# Changing a minibinder against inorganic pyrophosphatase

The target is inorganic pyrophosphatase from Alphaproteobacteria.

Target sequence: MDVSKLAIGKQPPSDINVVIEIPQGSAVKYEVDKDSGAVIVDRFLFTPMAYPASYGFIPGTLADDGDPADALVLTPAPVVPGAVIRARPIGVLNMEDESGIDEKIICVPHDKVHPQFSTVEKIEDLPEITRKAIEHFFTRYKDLEPNKWVKVTGWGDKAAAEAAITASIQRAAK

Starting binder sequence: SERLYNFYRKKFLEMMDFLEDAIENGASKELIRLLANAAKYYFKQLRKAAGEEQLGEFEEDAKAYDELMDITDKVLAQ

Predicted structure:
Amino acid sequence: MDVSKLAIGKQPPSDINVVIEIPQGSAVKYEVDKDSGAVIVDRFLFTPMAYPASYGFIPGTLADDGDPADALVLTPAPVVPGAVIRARPIGVLNMEDESGIDEKIICVPHDKVHPQFSTVEKIEDLPEITRKAIEHFFTRYKDLEPNKWVKVTGWGDKAAAEAAITASIQRAAK
Amino acid sequence: SERLYNFYRKKFLEMMDFLEDAIENGASKELIRLLANAAKYYFKQLRKAAGEEQLGEFEEDAKAYDELMDITDKVLAQ
Repeated sequence: MDVSKLAIGKQPPSDINVVIEIPQGSAVKYEVDKDSGAVIVDRFLFTPMAYPASYGFIPGTLADDGDPADALVLTPAPVVPGAVIRARPIGVLNMEDESGIDEKIICVPHDKVHPQFSTVEKIEDLPEITRKAIEHFFTRYKDLEPNKWVKVTGWGDKAAAEAAITASIQRAAK
Repeated sequence: SERLYNFYRKKFLEMMDFLEDAIENGASKELIRLLANAAKYYFKQLRKAAGEEQLGEFEEDAKAYDELMDITDKVLAQ
């Protein structure tokens, strides 16, 4: 897989692609190596936890940290590492860690991929337990790693997600 | 907080630059509208995060923002 050839999406920022790195339910932190296209094991989670949704990045974007923008996709089943899923953003999870302020774009699959989330337009449309599970995971998953911590600071809406995606697209183009 | 203000100010100024460039280069109305929406979002967050020590700087940013939004509205209306 050549990540540099992947389109951002059919209608960025509202209709995008996400390259999945980590399947929902995984305790393995997989990464897609952008140079080789290989799926590598970055590490196993030190905590006995599992990713609450499928996790990856939006191709053709550049976040402030020099990597593509991160995205979490609420998939009805685990998605294998390296798969590209068409998705739409519904919000953003804001957090801070030892390296600074961080944003995770929260998405659902596009209706053409599966209609399960067709009525979900915003974070508040998700069940409360789903939102709490995501917050809990990111708050705690690094607890056993030396000198690492995460504080979830809140949720942003769809406009926040689209602004973050738009910014990251334009940053990549410069 | 100061960290939050600085984070949103960096984002806001970046979006202002992108929007100005898009207008100058004759970008599509679709792109100009997306950049304007992003700038508006980050301006709102910047305003919320600005404390007493940042008010002078924020007021200067707000003047630049108002001027660019006026230009943008005219471009989109053509």

Nothing here rests on binding measurements; every structure and outcome is a prediction.

## Candidate 1: F18L

What happens when leucine replaces F18 in the binder's first helix?

Prediction: F18L scores below the starting design, which remains the parent sequence. The phenylalanine ring lies against target Q170 and R171, whereas leucine reaches only Q170. A broad ring probably covers these long side chains more fully.

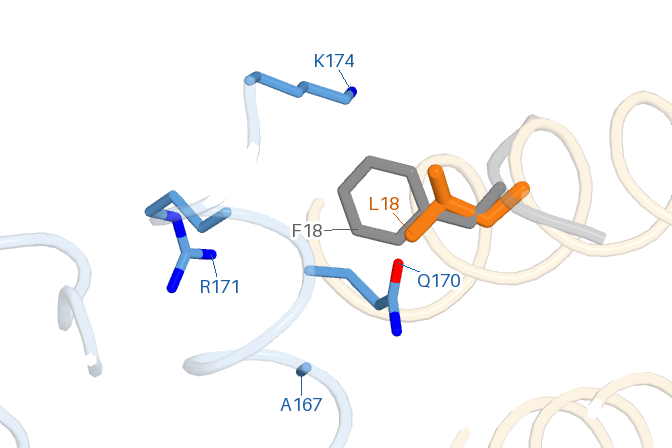
F18L is shown with target A167, Q170, R171 and K174, with the old side chain gray, the new one orange and the target's residues blue. Dashes in these pictures mark polar contacts in a single prediction; only those that persist from model to model count as bonds in the text.

## Candidate 2: D21E/A27E

What do glutamates do at binder position 21, in the first helix, and position 27, in a loop?

Prediction: D21E/A27E is favored by the calculation and becomes the parent sequence. D21 has no lasting contact, but E21, one carbon longer, forms a salt bridge with target K174. Position 27 engages the target in neither form. The bridge is the likelier explanation, although neither change is tested alone.

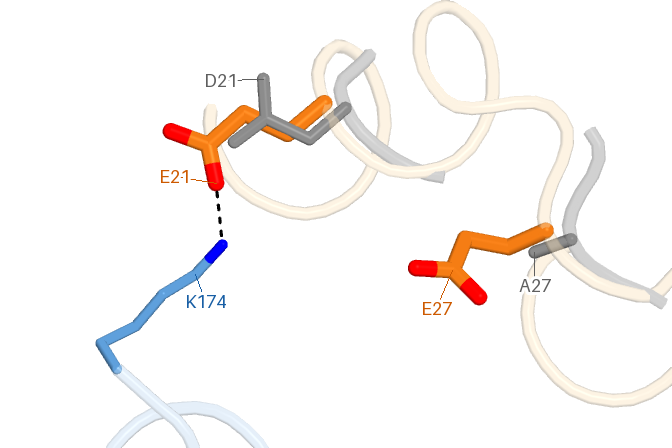
D21E/A27E is shown with target K174.

## Candidate 3: F7H/K11R

How does the first helix fare with histidine at 7 and arginine at 11?

Prediction: F7H/K11R scores above the parent sequence, and both changes are carried forward. F7 rests on target I101 and E103, H7 on I101 alone. R11 keeps lysine's salt bridges to target D64 and E103, and likewise sits near the positive target R171. Binder R3 gains contact with target G100. Arginine's broad charged group may serve two carboxylates better, but this pair alone cannot settle the credit.

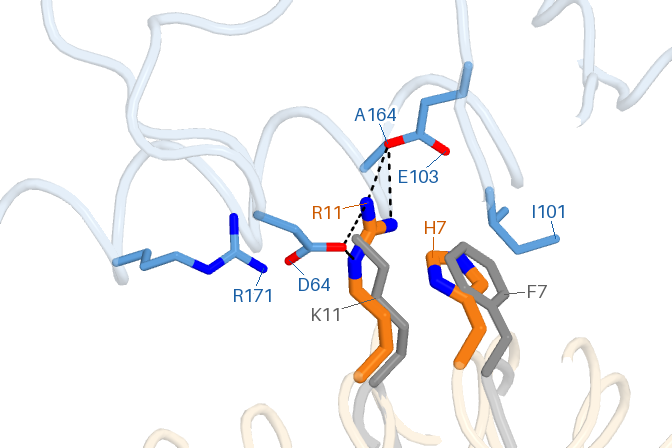
F7H/K11R is shown with target D64, I101, E103, A164 and R171.

## Candidate 4: E14S

What follows when E14, in the binder's first helix, becomes a small, neutral serine?

Prediction: E14S is predicted to bind worse and is dropped. E14 forms a salt bridge with target R171 while lying near the negative target D64; serine holds no stable contact. The attraction apparently outweighs the neighboring repulsion.

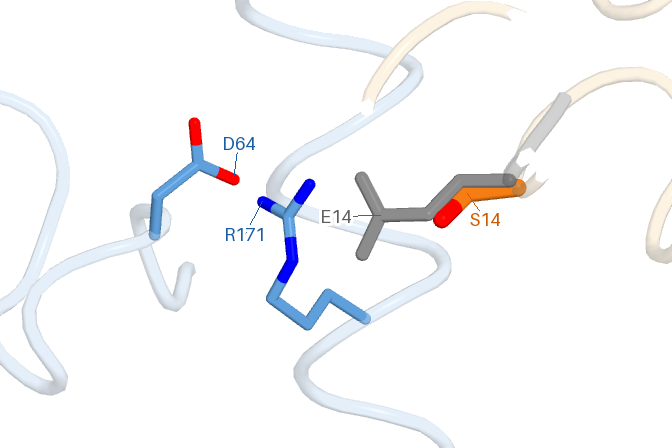
E14S is shown with target D64 and R171.

## Candidate 5: H7F

What if binder position 7 returns to phenylalanine while R11 stays?

Prediction: H7F scores about level with the parent sequence, so H7 remains. Either ring rests on target I101, and binder E30 gains a hydrogen bond to target Q11. Since undoing F7H makes little difference, K11R probably supplies the gain in candidate 3.

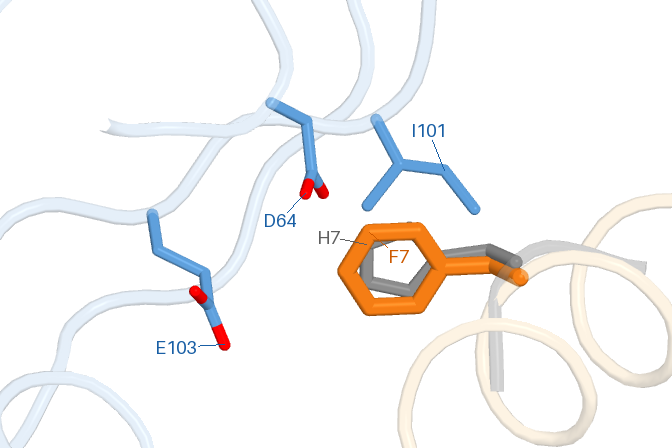
H7F is shown with target D64, I101 and E103.

## Candidate 6: H7I/F18T

How do branched side chains compare with the rings at binder positions 7 and 18?

Prediction: H7I/F18T scores far below the parent sequence and is discarded. I7 still meets target I101. F18 now spans target Q170, R171 and K174; threonine keeps Q170 and hydrogen-bonds to K174 but loses R171. Binder R3 also leaves target G100, and binder Y42 loses its hydrogen bond to the backbone of target A164. Reduced coverage at 18 fits candidate 1, though H7I may contribute.

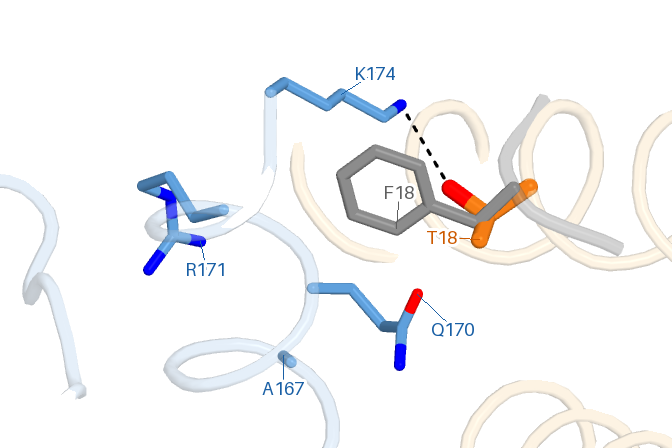
F18T is shown with target A167, Q170, R171 and K174.

## Candidate 7: R11N/L34T

What comes of neutral polar residues at binder position 11 and at 34, in the second helix?

Prediction: R11N/L34T is strongly disfavored by the calculation, and the parent sequence stands. Salt bridges to target D64 and E103 give way to hydrogen bonds from N11 to target D64 and R171. L34 lies against target P13, while T34 meets target T166 instead. Binder Y42 again loses its backbone bond. Lost charge pairing and lost hydrophobic contact could both matter.

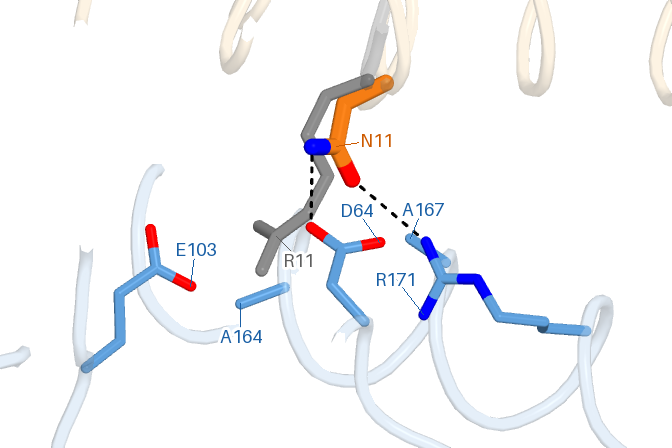
R11N is shown with target D64, E103, A164, A167 and R171.

## Candidate 8: H7Y/K10S

What is the effect of tyrosine at 7 and serine at 10 in the first helix?

Prediction: H7Y/K10S scores below the parent sequence and is not kept. Y7 retains target I101 and adds a hydrogen bond to target E103. K10 only grazes target D64, and S10 has no regular partner. Binder E30 gains its bond to target Q11, while binder Y42 loses its bond to target A164. These mixed contacts give no clear cause.

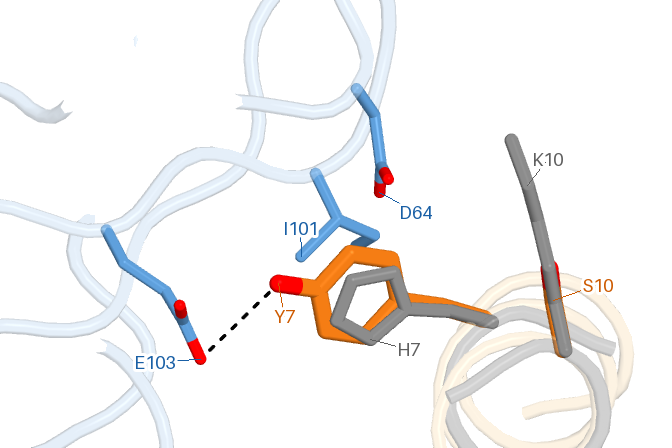
H7Y/K10S is shown with target D64, I101 and E103.

## Candidate 9: M15L/L35H

How does the binder respond to leucine at 15 in its first helix and histidine at 35 in its second?

Prediction: M15L/L35H is predicted to bind worse, leaving the parent sequence in place. Position 15 still touches target A167, and 35 still touches target Q170, so the contacts do not explain the result. Methionine's flexibility or the nonpolar surface of L35 may be missed.

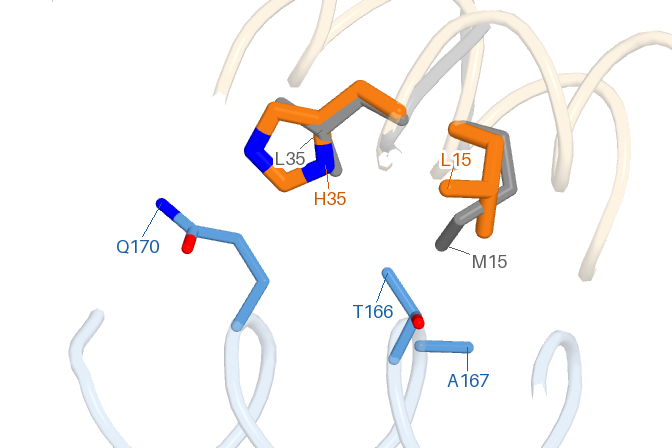
M15L/L35H is shown with target T166, A167 and Q170.

## Candidate 10: H7T/L34M

What happens with threonine at binder position 7 and methionine at 34?

Prediction: H7T/L34M is disfavored by the calculation and set aside. T7 only brushes target I101, where histidine sits against it. M34 keeps target P13 and adds T166. Binder R3 loses target G100, and binder R11 is no longer near target R171. Poorer coverage of I101 may outweigh any gains, but the two changes are not separated.

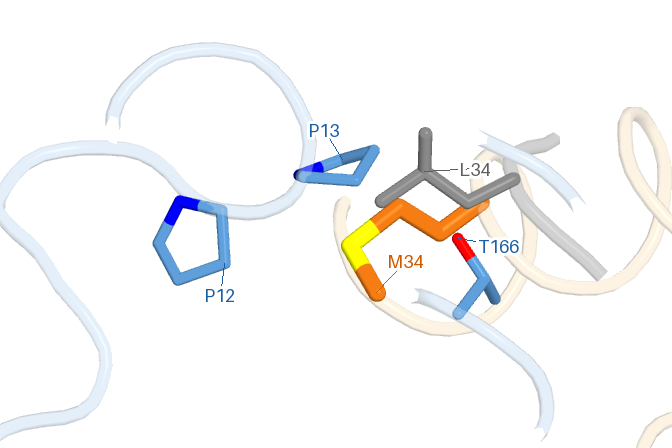
L34M is shown with target P12, P13 and T166.

## Candidate 11: E21N/L31I

Where do asparagine at binder position 21 and isoleucine at 31, in the second helix, leave the design?

Prediction: E21N/L31I scores below the parent sequence, which is retained. N21 loses the salt bridge to target K174, and I31 loses leucine's faint contact with target Q170. The missing bridge seems the larger cost, in keeping with candidate 2.

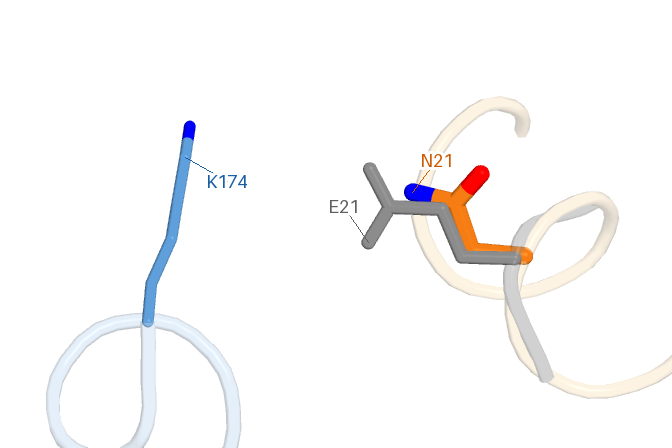
E21N is shown with target K174.

## Candidate 12: E21S/L34F

What about serine at binder position 21 with phenylalanine at 34?

Prediction: E21S/L34F is predicted to bind far worse and is dropped. Serine also gives up the bridge to target K174, while F34 meets target P13 as leucine does. The steeper fall than in candidate 11 suggests that the ring fits poorly, although its contacts do not show why.

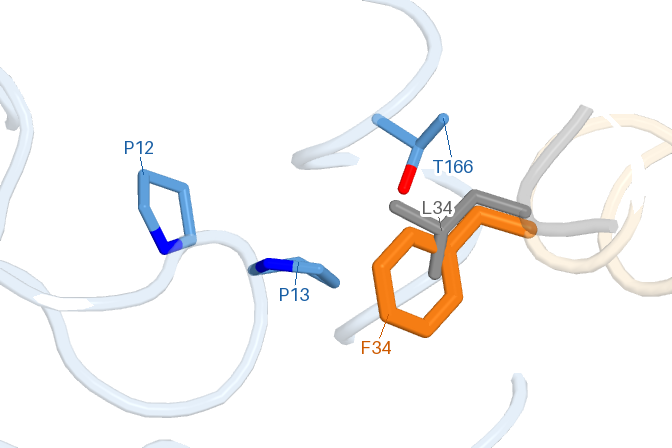
L34F is shown with target P12, P13 and T166.

## Candidate 13: Y41V

What follows when valine replaces Y41 in the binder's second helix?

Prediction: Y41V scores above the parent sequence and takes its place. Tyrosine contacts target A160 and A163; valine keeps both and adds A159. These alanines form a low, nonpolar patch on a target helix, where a compact hydrophobic side chain probably settles more closely than a bulky ring.

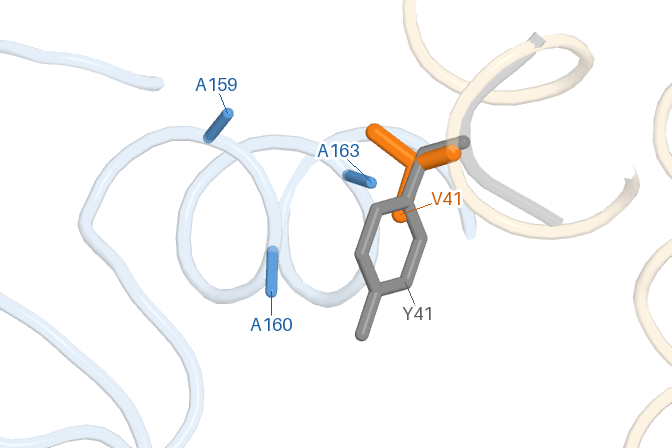
Y41V is shown with target A159, A160 and A163.

## Candidate 14: A38V

What does valine do one helical turn away, at binder position 38?

Prediction: A38V scores far below the parent sequence, so alanine stays. Both residues touch target A163 and T166, but with valine, binder L34 shifts from target P13 to T166 and binder V41 loses target A160. The added methyl groups probably crowd a close approach between helices and displace the neighbors.

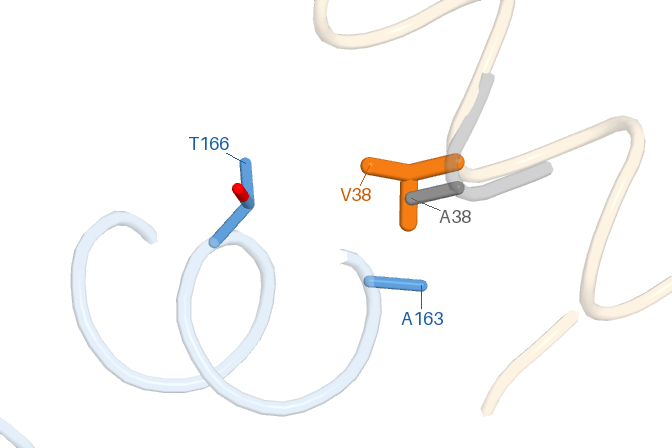
A38V is shown with target A163 and T166.

## Candidate 15: F18L/D61Y

How does leucine at 18 fare alongside tyrosine at 61, in the binder's third helix?

Prediction: F18L/D61Y is disfavored by the calculation and is not adopted. L18 keeps target Q170 and K174 but loses R171, and neither residue at 61 engages the target. Binder R3 and L4 gain target T153, and binder H7 gains target N94, while R3 loses target E96 and binder L34 loses target P13. The result echoes F18L alone, leaving the role of D61Y uncertain.

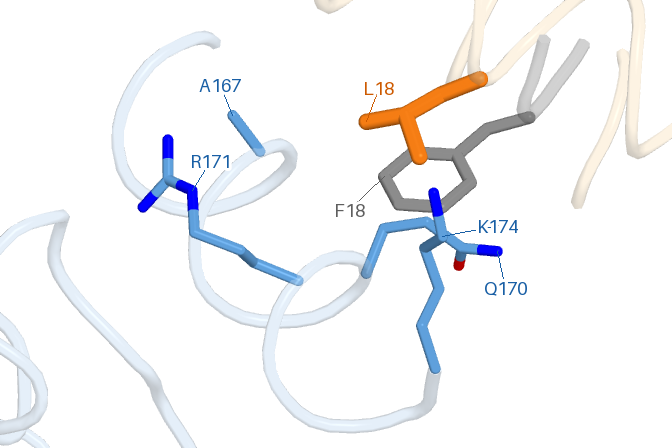
F18L is shown with target A167, Q170, R171 and K174.

## Candidate 16: E14T/L34F

What results from threonine at binder position 14 with phenylalanine at 34?

Prediction: E14T/L34F is predicted to bind far worse, and the parent sequence holds. T14 avoids the like charge of target D64 but trades the salt bridge to target R171 for a glancing touch. F34 stays on target P13. Both changes may cost something, given candidates 4 and 12.

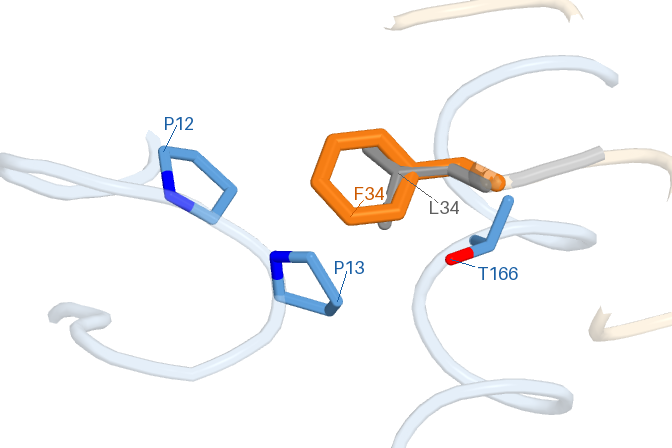
L34F is shown with target P12, P13 and T166.

## F7H/K11R/D21E/A27E/Y41V together

Candidate 13 is the best design overall. It scores far above the starting design, and its interface is predicted with confidence.

Final binder sequence: SERLYNHYRKRFLEMMDFLEEAIENGESKELIRLLANAAKVYFKQLRKAAGEEQLGEFEEDAKAYDELMDITDKVLAQ

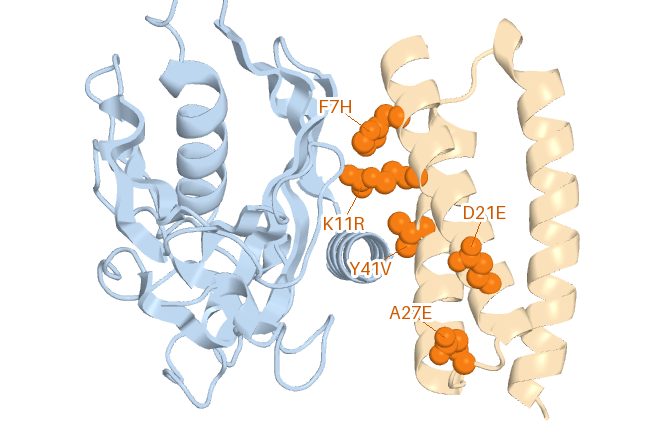
The whole complex is shown with the target pale blue, the binder pale orange and the side chains that differ from the start as orange spheres.

## What this target wants from a binder

Along the binder's first helix, the predictions favor long, complementary charged side chains: R11 for target D64 and E103, E14 for target R171, and E21 for target K174. They also favor F18 lying across target Q170, R171 and K174, and accept histidine or phenylalanine at 7 against target I101.

Along the second helix, they favor nonpolar residues of the right size: L34 on target P13, tiny A38 against target A163 and T166, and compact V41 on the alanine patch. Binder M15 and L35, on target A167 and Q170, are preferred to the one replacement pair tried. Binder R3 pairs with target E96 and binder Y42 bonds to the backbone of target A164, though neither is varied.

The predictions argue against removing the salt bridges, shrinking F18 or enlarging A38. On the evidence of paired changes only, they also discourage replacing L34, particularly with phenylalanine or threonine.